# Reading a nanobody interface on a DUF4160 protein

The nanobody covers a helix, a neighbouring stretch of strand and nearby loops on a bacterial DUF4160 domain-containing protein. This surface mixes greasy side chains with polar and positively charged ones.

Target sequence: MPTVFREAGFRFHFYSNEGNEPPHVHITGKGGEMKVWIPEMSVEFSYRLSASEQRKIISLVKKNLDLLLEKWNEFTGKKD

Starting nanobody: QVQLQESGGGLVQAGGSLRLSCAASGNSIVIIAMGWYRQAPGKEREFVASILQGGTIEYADSVKGRFTISRDNAKNTVYLQMNSLKPEDTAVYYCAVEALSLNSDDGIYIYWGQGTQVTVSS

Here is the predicted structure of the unmutated complex.
Amino acid sequence: MPTVFREAGFRFHFYSNEGNEPPHVHITGKGGEMKVWIPEMSVEFSYRLSASEQRKIISLVKKNLDLLLEKWNEFTGKKD
Amino acid sequence: QVQLQESGGGLVQAGGSLRLSCAASGNSIVIIAMGWYRQAPGKEREFVASILQGGTIEYADSVKGRFTISRDNAKNTVYLQMNSLKPEDTAVYYCAVEALSLNSDDGIYIYWGQGTQVTVSS
Repeated sequence: MPTVFREAGFRFHFYSNEGNEPPHVHITGKGGEMKVWIPEMSVEFSYRLSASEQRKIISLVKKNLDLLLEKWNEFTGKKD
Repeated sequence: QVQLQESGGGLVQAGGSLRLSCAASGNSIVIIAMGWYRQAPGKEREFVASILQGGTIEYADSVKGRFTISRDNAKNTVYLQMNSLKPEDTAVYYCAVEALSLNSDDGIYIYWGQGTQVTVSS
């Protein structure tokens, strides 16, 4: 499970075996989890996160969007 | 830019109901949260309710159990169902939309509606 970065008590990462899913990032920390599709920034789900935490996470995903997309392509392209 | 279209205010007797709506539109935007604030004469604007993109809902204590917020994601529209209205609910109600632009590095910005008057008579 490659970690792209950590900030504000959250880990921004991918899971292995994402299959053919479009680009997305998982965020875990503080007892909760969130999945965000990128670059469109739509939330697939949020679990055990406060509204304040969700706003912070979305802001951080947006701020790091280019990095996340770059690492997604690197992660999904490494098989060859 | 986000454009907001509010509707649904008016005059109602105590114990009655009203439904407010607010539709948001804009190019290349992501709506993070939608909600409502209100301002009575001589008072500061206060939070009423919000609903986040992921479905998390918050209410001010003064409206819990009486007001229900919901959203239609296909229409980018938020609704506030106000039941068991009291004279103290009389205020101008403002739609508030938190959004960010996909095409810029700007952070989340809050957009405000023009406000709609709700008057609850005793």

Numbering runs sequentially along each chain, without an antibody scheme. All structures and shifts in binding here come from computation, not experiment. Each variant changes the nanobody and is compared with the baseline, the best design up to that point.

## The binding loops across helix and strand

What happens on changing valine 30 to isoleucine, threonine 56 to tyrosine, glutamate 98 to tryptophan and leucine 102 to tyrosine? Computed binding goes down sharply, and no reliable bound arrangement emerges. In the baseline, Val30 rests against target Met41, Thr56 hydrogen-bonds to target Gln54, and Glu98 forms a salt bridge with target Arg55. Aromatic rings may crowd the site or sacrifice those polar partnerships, but no single change can be blamed.

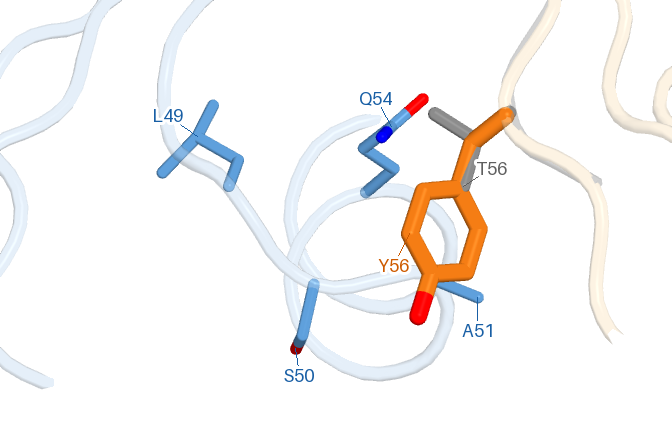
Threonine 56 to tyrosine, laid onto the earlier pose near target Ala51 and Gln54, with the old side chain gray, the new one orange and target residues blue. The close-ups each come from a single predicted structure, whose polar contacts are dashed; only those that persist from model to model count as bonds in the text.

How does threonine 56 to phenylalanine fare alone? It is computed to be unfavorable. The ring leans on target Ala51 but cannot keep the hydrogen bond to Gln54. Binder Glu58 also loses its contact with Ala51 and its salt bridge to target Arg55, so the added greasy contact seems poor compensation.

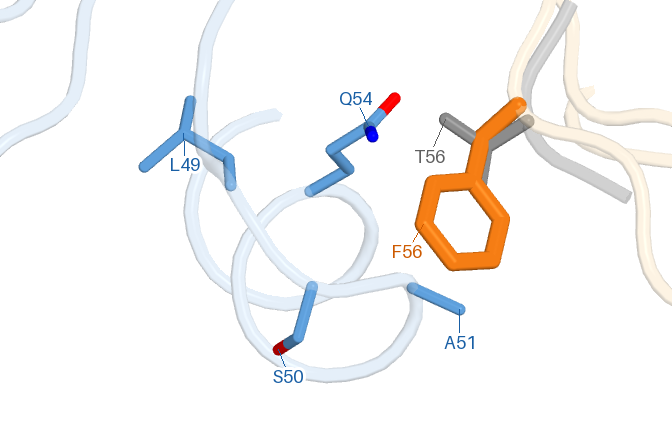
Threonine 56 to phenylalanine beside target Leu49, Ser50, Ala51 and Gln54.

Does serine 104 to threonine matter? It is predicted to be tolerated, with no real shift. Both residues hydrogen-bond to target Lys62 through their backbone, which an extra methyl group need not disturb.

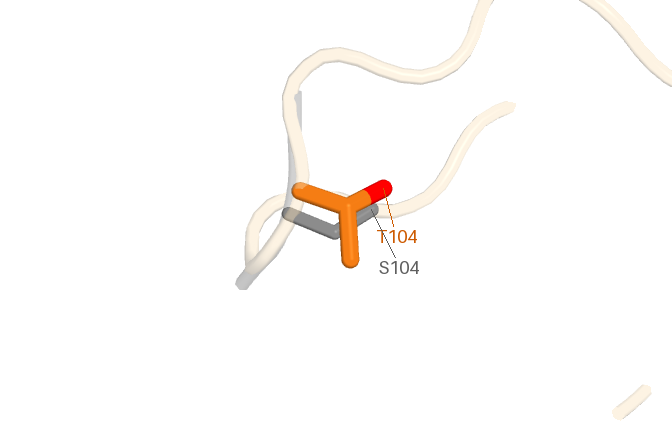
Serine 104 to threonine, with no target residue near enough to draw.

What about glutamine 53 to leucine? This is predicted to be severely damaging, leaving no trustworthy pose. Gln53 lies against target Ser42 and Val43 and hydrogen-bonds to the Val43 backbone. Leucine is similar in size but has no amide, suggesting that this strand needs a polar partner.

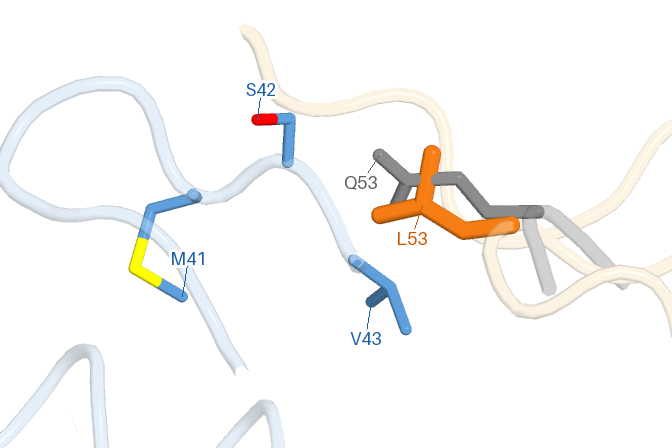
Glutamine 53 to leucine beside target Met41, Ser42 and Val43.

What follows from pairing alanine 33 to valine with glycine 54 to alanine? Computed binding goes up, and the pair enters the baseline. Where glycine only grazed target Val43, Ala54 settles against target Ser46, while position 33 still just brushes target Arg55. The new methyl may fill a gap, though either change could be responsible. The gain comes despite binder Glu58 losing its Ala51 packing and Arg55 salt bridge, and Glu98 fitting less closely against Arg55.

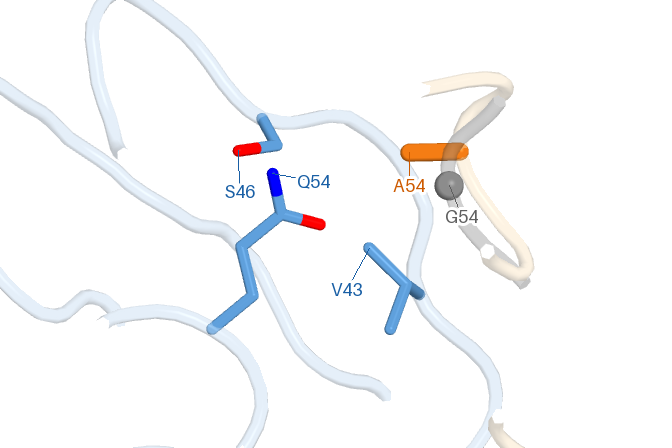
Glycine 54 to alanine among target Val43, Ser46 and Gln54.

## CDR1 and CDR3 along the helix

How is serine 104 to arginine received? Computed binding holds steady, and serine stays. The backbone hydrogen bond to target Lys62 survives even this long, charged replacement, so the side chain appears to matter little.

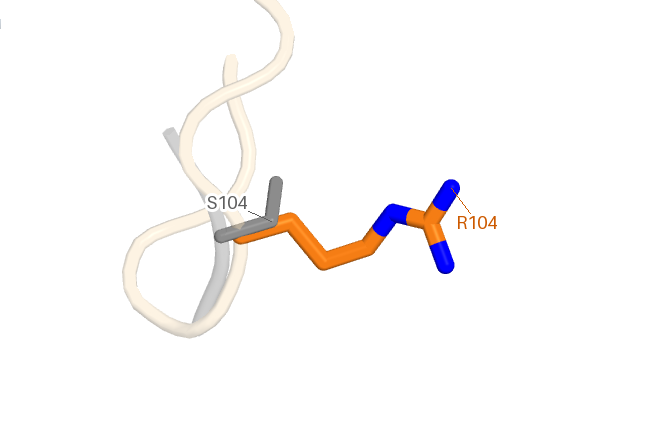
Serine 104 to arginine, with no target residue within drawing range.

What does isoleucine 32 to valine do? The variant outperforms the baseline in silico and replaces it. Both side chains nestle against target Ile58, so the contacts do not explain the gain. Valine may simply fit more comfortably while staying hydrophobic.

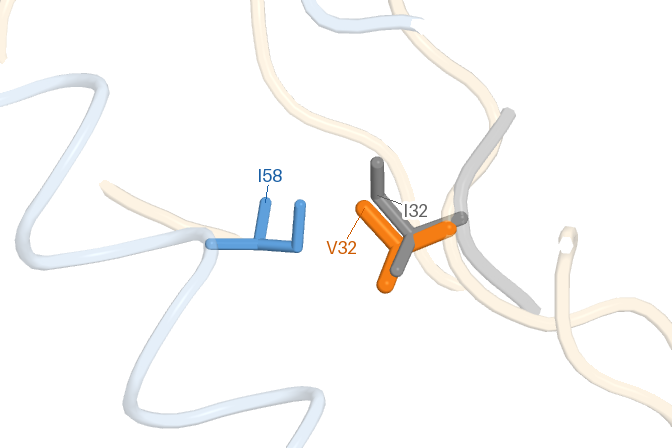
Isoleucine 32 to valine next to target Ile58.

Where does combining serine 101 to asparagine, serine 104 to threonine, isoleucine 108 to leucine and tyrosine 109 to glutamine lead? The set is predicted to be advantageous, and all of it is carried forward. Ile108 only skimmed target Arg55 and Ser59, whereas Leu108 lies against Arg55, whose long hydrocarbon stem can suit a greasy neighbour. Position 101 still grazes target Lys62, position 104 keeps its backbone bond, and position 109 has no lasting contact. Leu108 is a plausible contributor, but it is not tested alone.

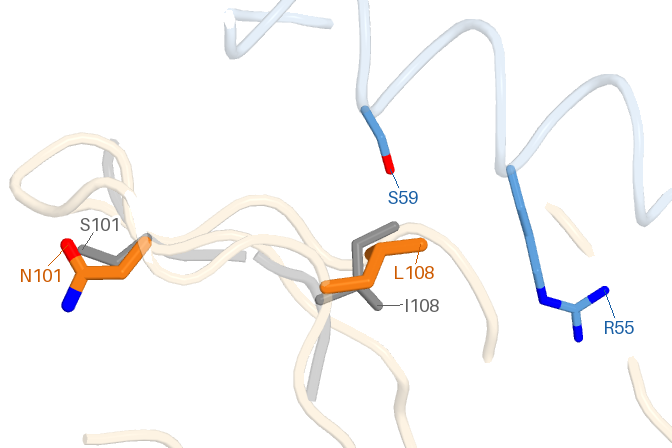
Isoleucine 108 to leucine and serine 101 to asparagine, with target Arg55 and Ser59.

Do isoleucine 31 to valine and aspartate 106 to glutamate make a difference? Computed binding is essentially unchanged, so neither is kept. Position 31 stays clear of the target. The longer Glu106 just reaches target Lys62, and binder Asn101 gains a backbone hydrogen bond to that lysine, without evident benefit.

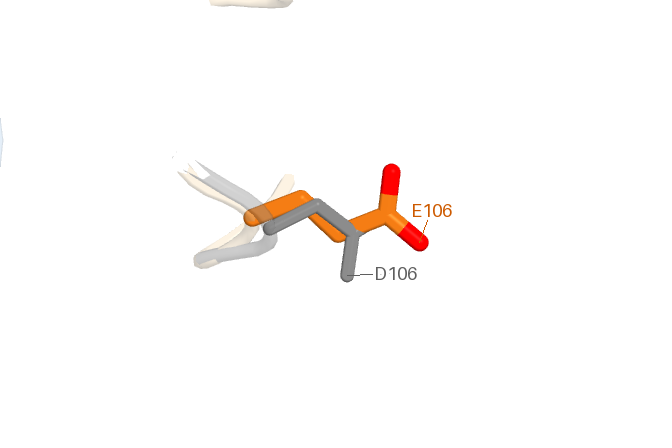
Aspartate 106 to glutamate, with no target residue close enough to show.

And isoleucine 31 to valine by itself? It is predicted to be neutral, and the baseline stands. Neither side chain makes lasting contact with the target, which probably explains the indifference.

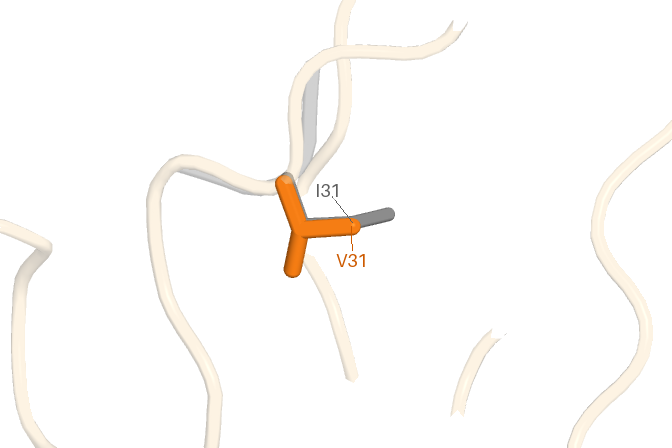
Isoleucine 31 to valine, with no target residue in drawing range.

## CDR2 and its neighbours at the helix

How do valine 30 to isoleucine and threonine 56 to asparagine work together? Computed binding goes down steeply. Both keep their partners, target Met41 and Gln54. Binder Leu100 even gains contact with target Ile58, and Asn101 and Asp106 gain backbone hydrogen bonds to target Lys62. However, binder Val32 comes away from Ile58, a loss that may outweigh those additions.

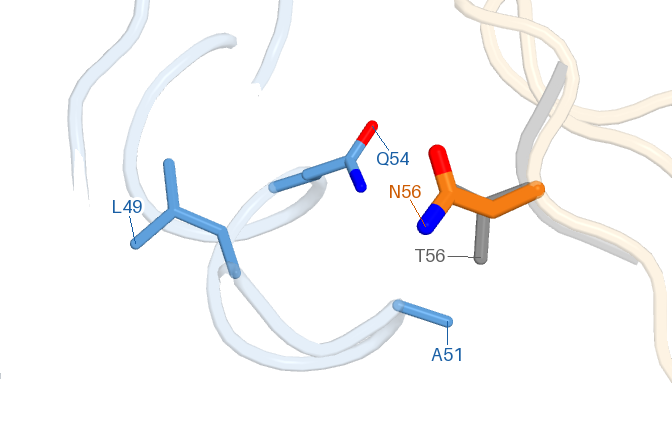
Threonine 56 to asparagine near target Leu49, Ala51 and Gln54.

What comes of leucine 52 to glutamine with leucine 100 to threonine? The pair is computed to be strongly unfavorable. Gln52 stays against target Ala51 and hydrogen-bonds to its backbone, but gives up leucine's contact with target Gln54. Thr100 trades packing against target Lys62 for a hydrogen bond. Binder Asn101 also bonds to Lys62, while Leu102 loses its hold there. The new hydrogen bonds, which must compete with water, apparently cannot replace the hydrophobic contact.

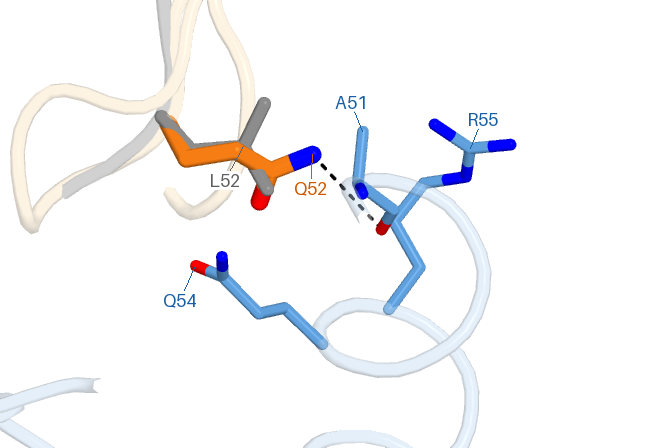
Leucine 52 to glutamine beside target Ala51, Gln54 and Arg55.

What is the effect of glutamate 58 to serine? It underperforms badly in silico. In this baseline Glu58 only brushes target Ala51, and serine makes no lasting contact. Yet the pose shifts, and binder Val32 parts from target Ile58. Glutamate may help orient the nanobody against this positively charged helix, though its direct contacts do not show how.

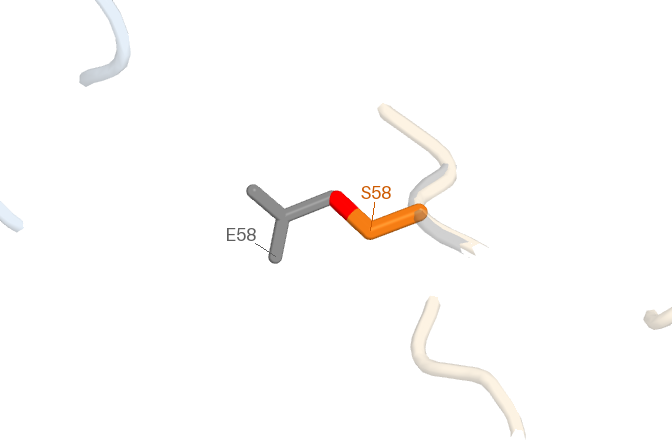
Glutamate 58 to serine, with the old binder laid onto the new pose and no target residue near enough to draw.

How about threonine 56 to leucine alongside leucine 108 to valine? Computed binding goes down. Leu56 meets target Ser50 and Ala51 but forfeits the hydrogen bond to Gln54, much as phenylalanine did. The shorter Val108 leaves target Arg55 and only skims Ser59. Either loss could account for the decline.

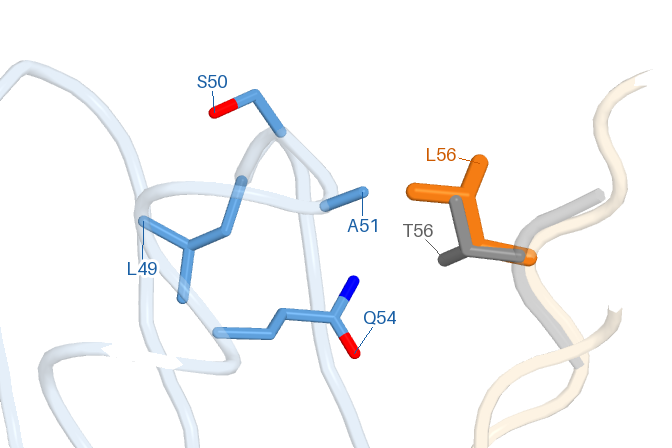
Threonine 56 to leucine near target Leu49, Ser50, Ala51 and Gln54.

What results from leucine 52 to phenylalanine plus leucine 102 to phenylalanine? The combination is predicted to be damaging. Phe52 adds target Arg55 to its Ala51 and Gln54 contacts, while Phe102 moves from target Lys62 to Glu40 and Met41. Binder Ala54 and Leu100 pick up target Phe45 and Ile58, respectively, but binder Val33 loses the hold it has on Arg55 in this baseline. The rings seem to rearrange the fit more than improve it.

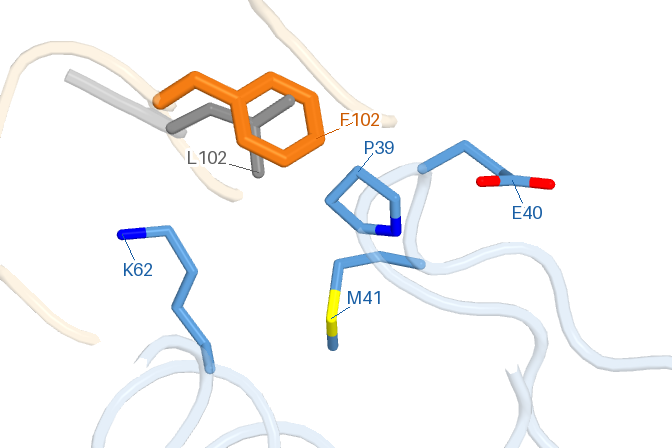
Leucine 102 to phenylalanine among target Pro39, Glu40, Met41 and Lys62.

What of leucine 52 to tyrosine with aspartate 105 to proline? Computed binding drops heavily, and the complex cannot be placed with confidence. Leu52 had fitted against target Ala51 and Gln54, while Asp105 only grazed target Lys62. Tyrosine may be too bulky, or proline may distort CDR3.

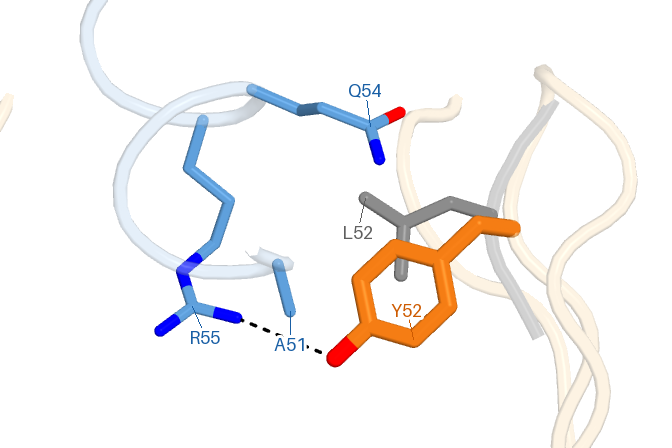
Leucine 52 to tyrosine beside target Ala51, Gln54 and Arg55.

## The Ile58 and Lys62 patch

How does the design respond to glutamate 58 to asparagine and leucine 100 to tyrosine? They are computed to be highly unfavorable, with no dependable pose. Asparagine removes the charge near target Ala51, as serine did, and tyrosine puts a large ring where leucine lay against target Lys62. Their effects cannot be separated.

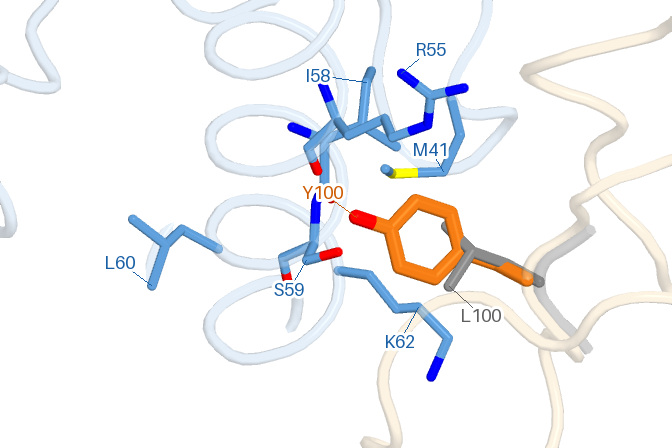
Leucine 100 to tyrosine, laid onto the earlier pose near target Met41, Arg55, Ile58 and Lys62.

What do valine 32 to threonine and leucine 100 to isoleucine bring? The variant underperforms by a wide margin in silico. Threonine resembles valine in shape, but swaps a methyl for a hydroxyl and now scarcely reaches target Ile58. Ile100 keeps its contact with target Lys62. A polar group facing a greasy partner is the likelier problem, although isoleucine's different branching could contribute.

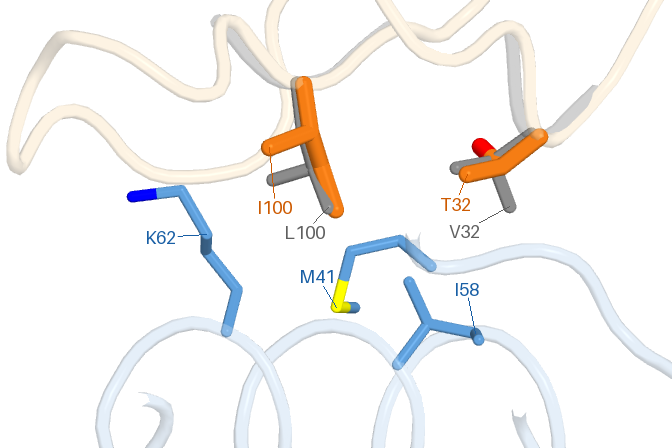
Valine 32 to threonine and leucine 100 to isoleucine, with target Met41, Ile58 and Lys62.

## The whole interface

The best design carries Val32, Val33, Ala54, Asn101, Thr104, Leu108 and Gln109. Its computed binding is far better than the starting nanobody's, and its interface is confidently predicted.

Final nanobody: QVQLQESGGGLVQAGGSLRLSCAASGNSIVIVVMGWYRQAPGKEREFVASILQAGTIEYADSVKGRFTISRDNAKNTVYLQMNSLKPEDTAVYYCAVEALNLNTDDGLQIYWGQGTQVTVSS

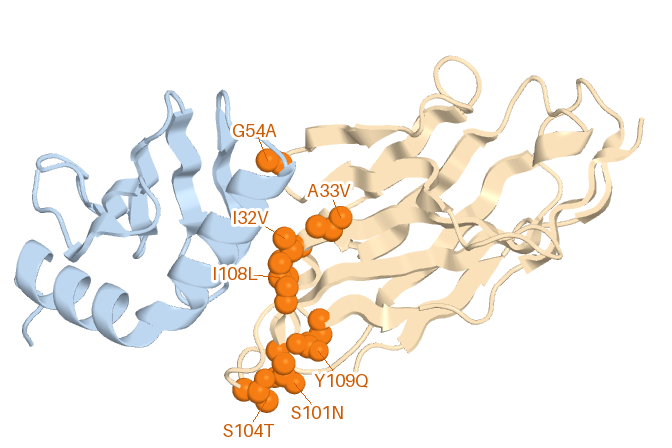
The final complex, with the target pale blue, the binder pale orange and side chains that differ from the start as orange spheres.

The predictions favor modestly sized hydrophobic side chains on the binder: Val30 against target Met41, Val32 against Ile58, Leu52 against Ala51 and Gln54, Ala54 against Ser46, Val33 and Leu108 against Arg55, and Leu100 and Leu102 against Lys62. Valine at 32 has the most direct support, since many of the others are only tested in combination.

They also favor keeping particular polar binder residues: Gln53 at the target strand, Thr56 bonded to Gln54, Glu98 paired with Arg55, and Glu58 despite its faint contact. Position 104 reaches Lys62 through its backbone and accepts varied side chains, while position 31 takes isoleucine or valine equally well.

The modelled results argue against adding aromatic bulk, making the hydrophobic positions polar, or trading the polar residues at 53 and 56 for greasy ones. Extra contacts are no guarantee of better predicted binding, especially when binder Val32 loses its place against target Ile58.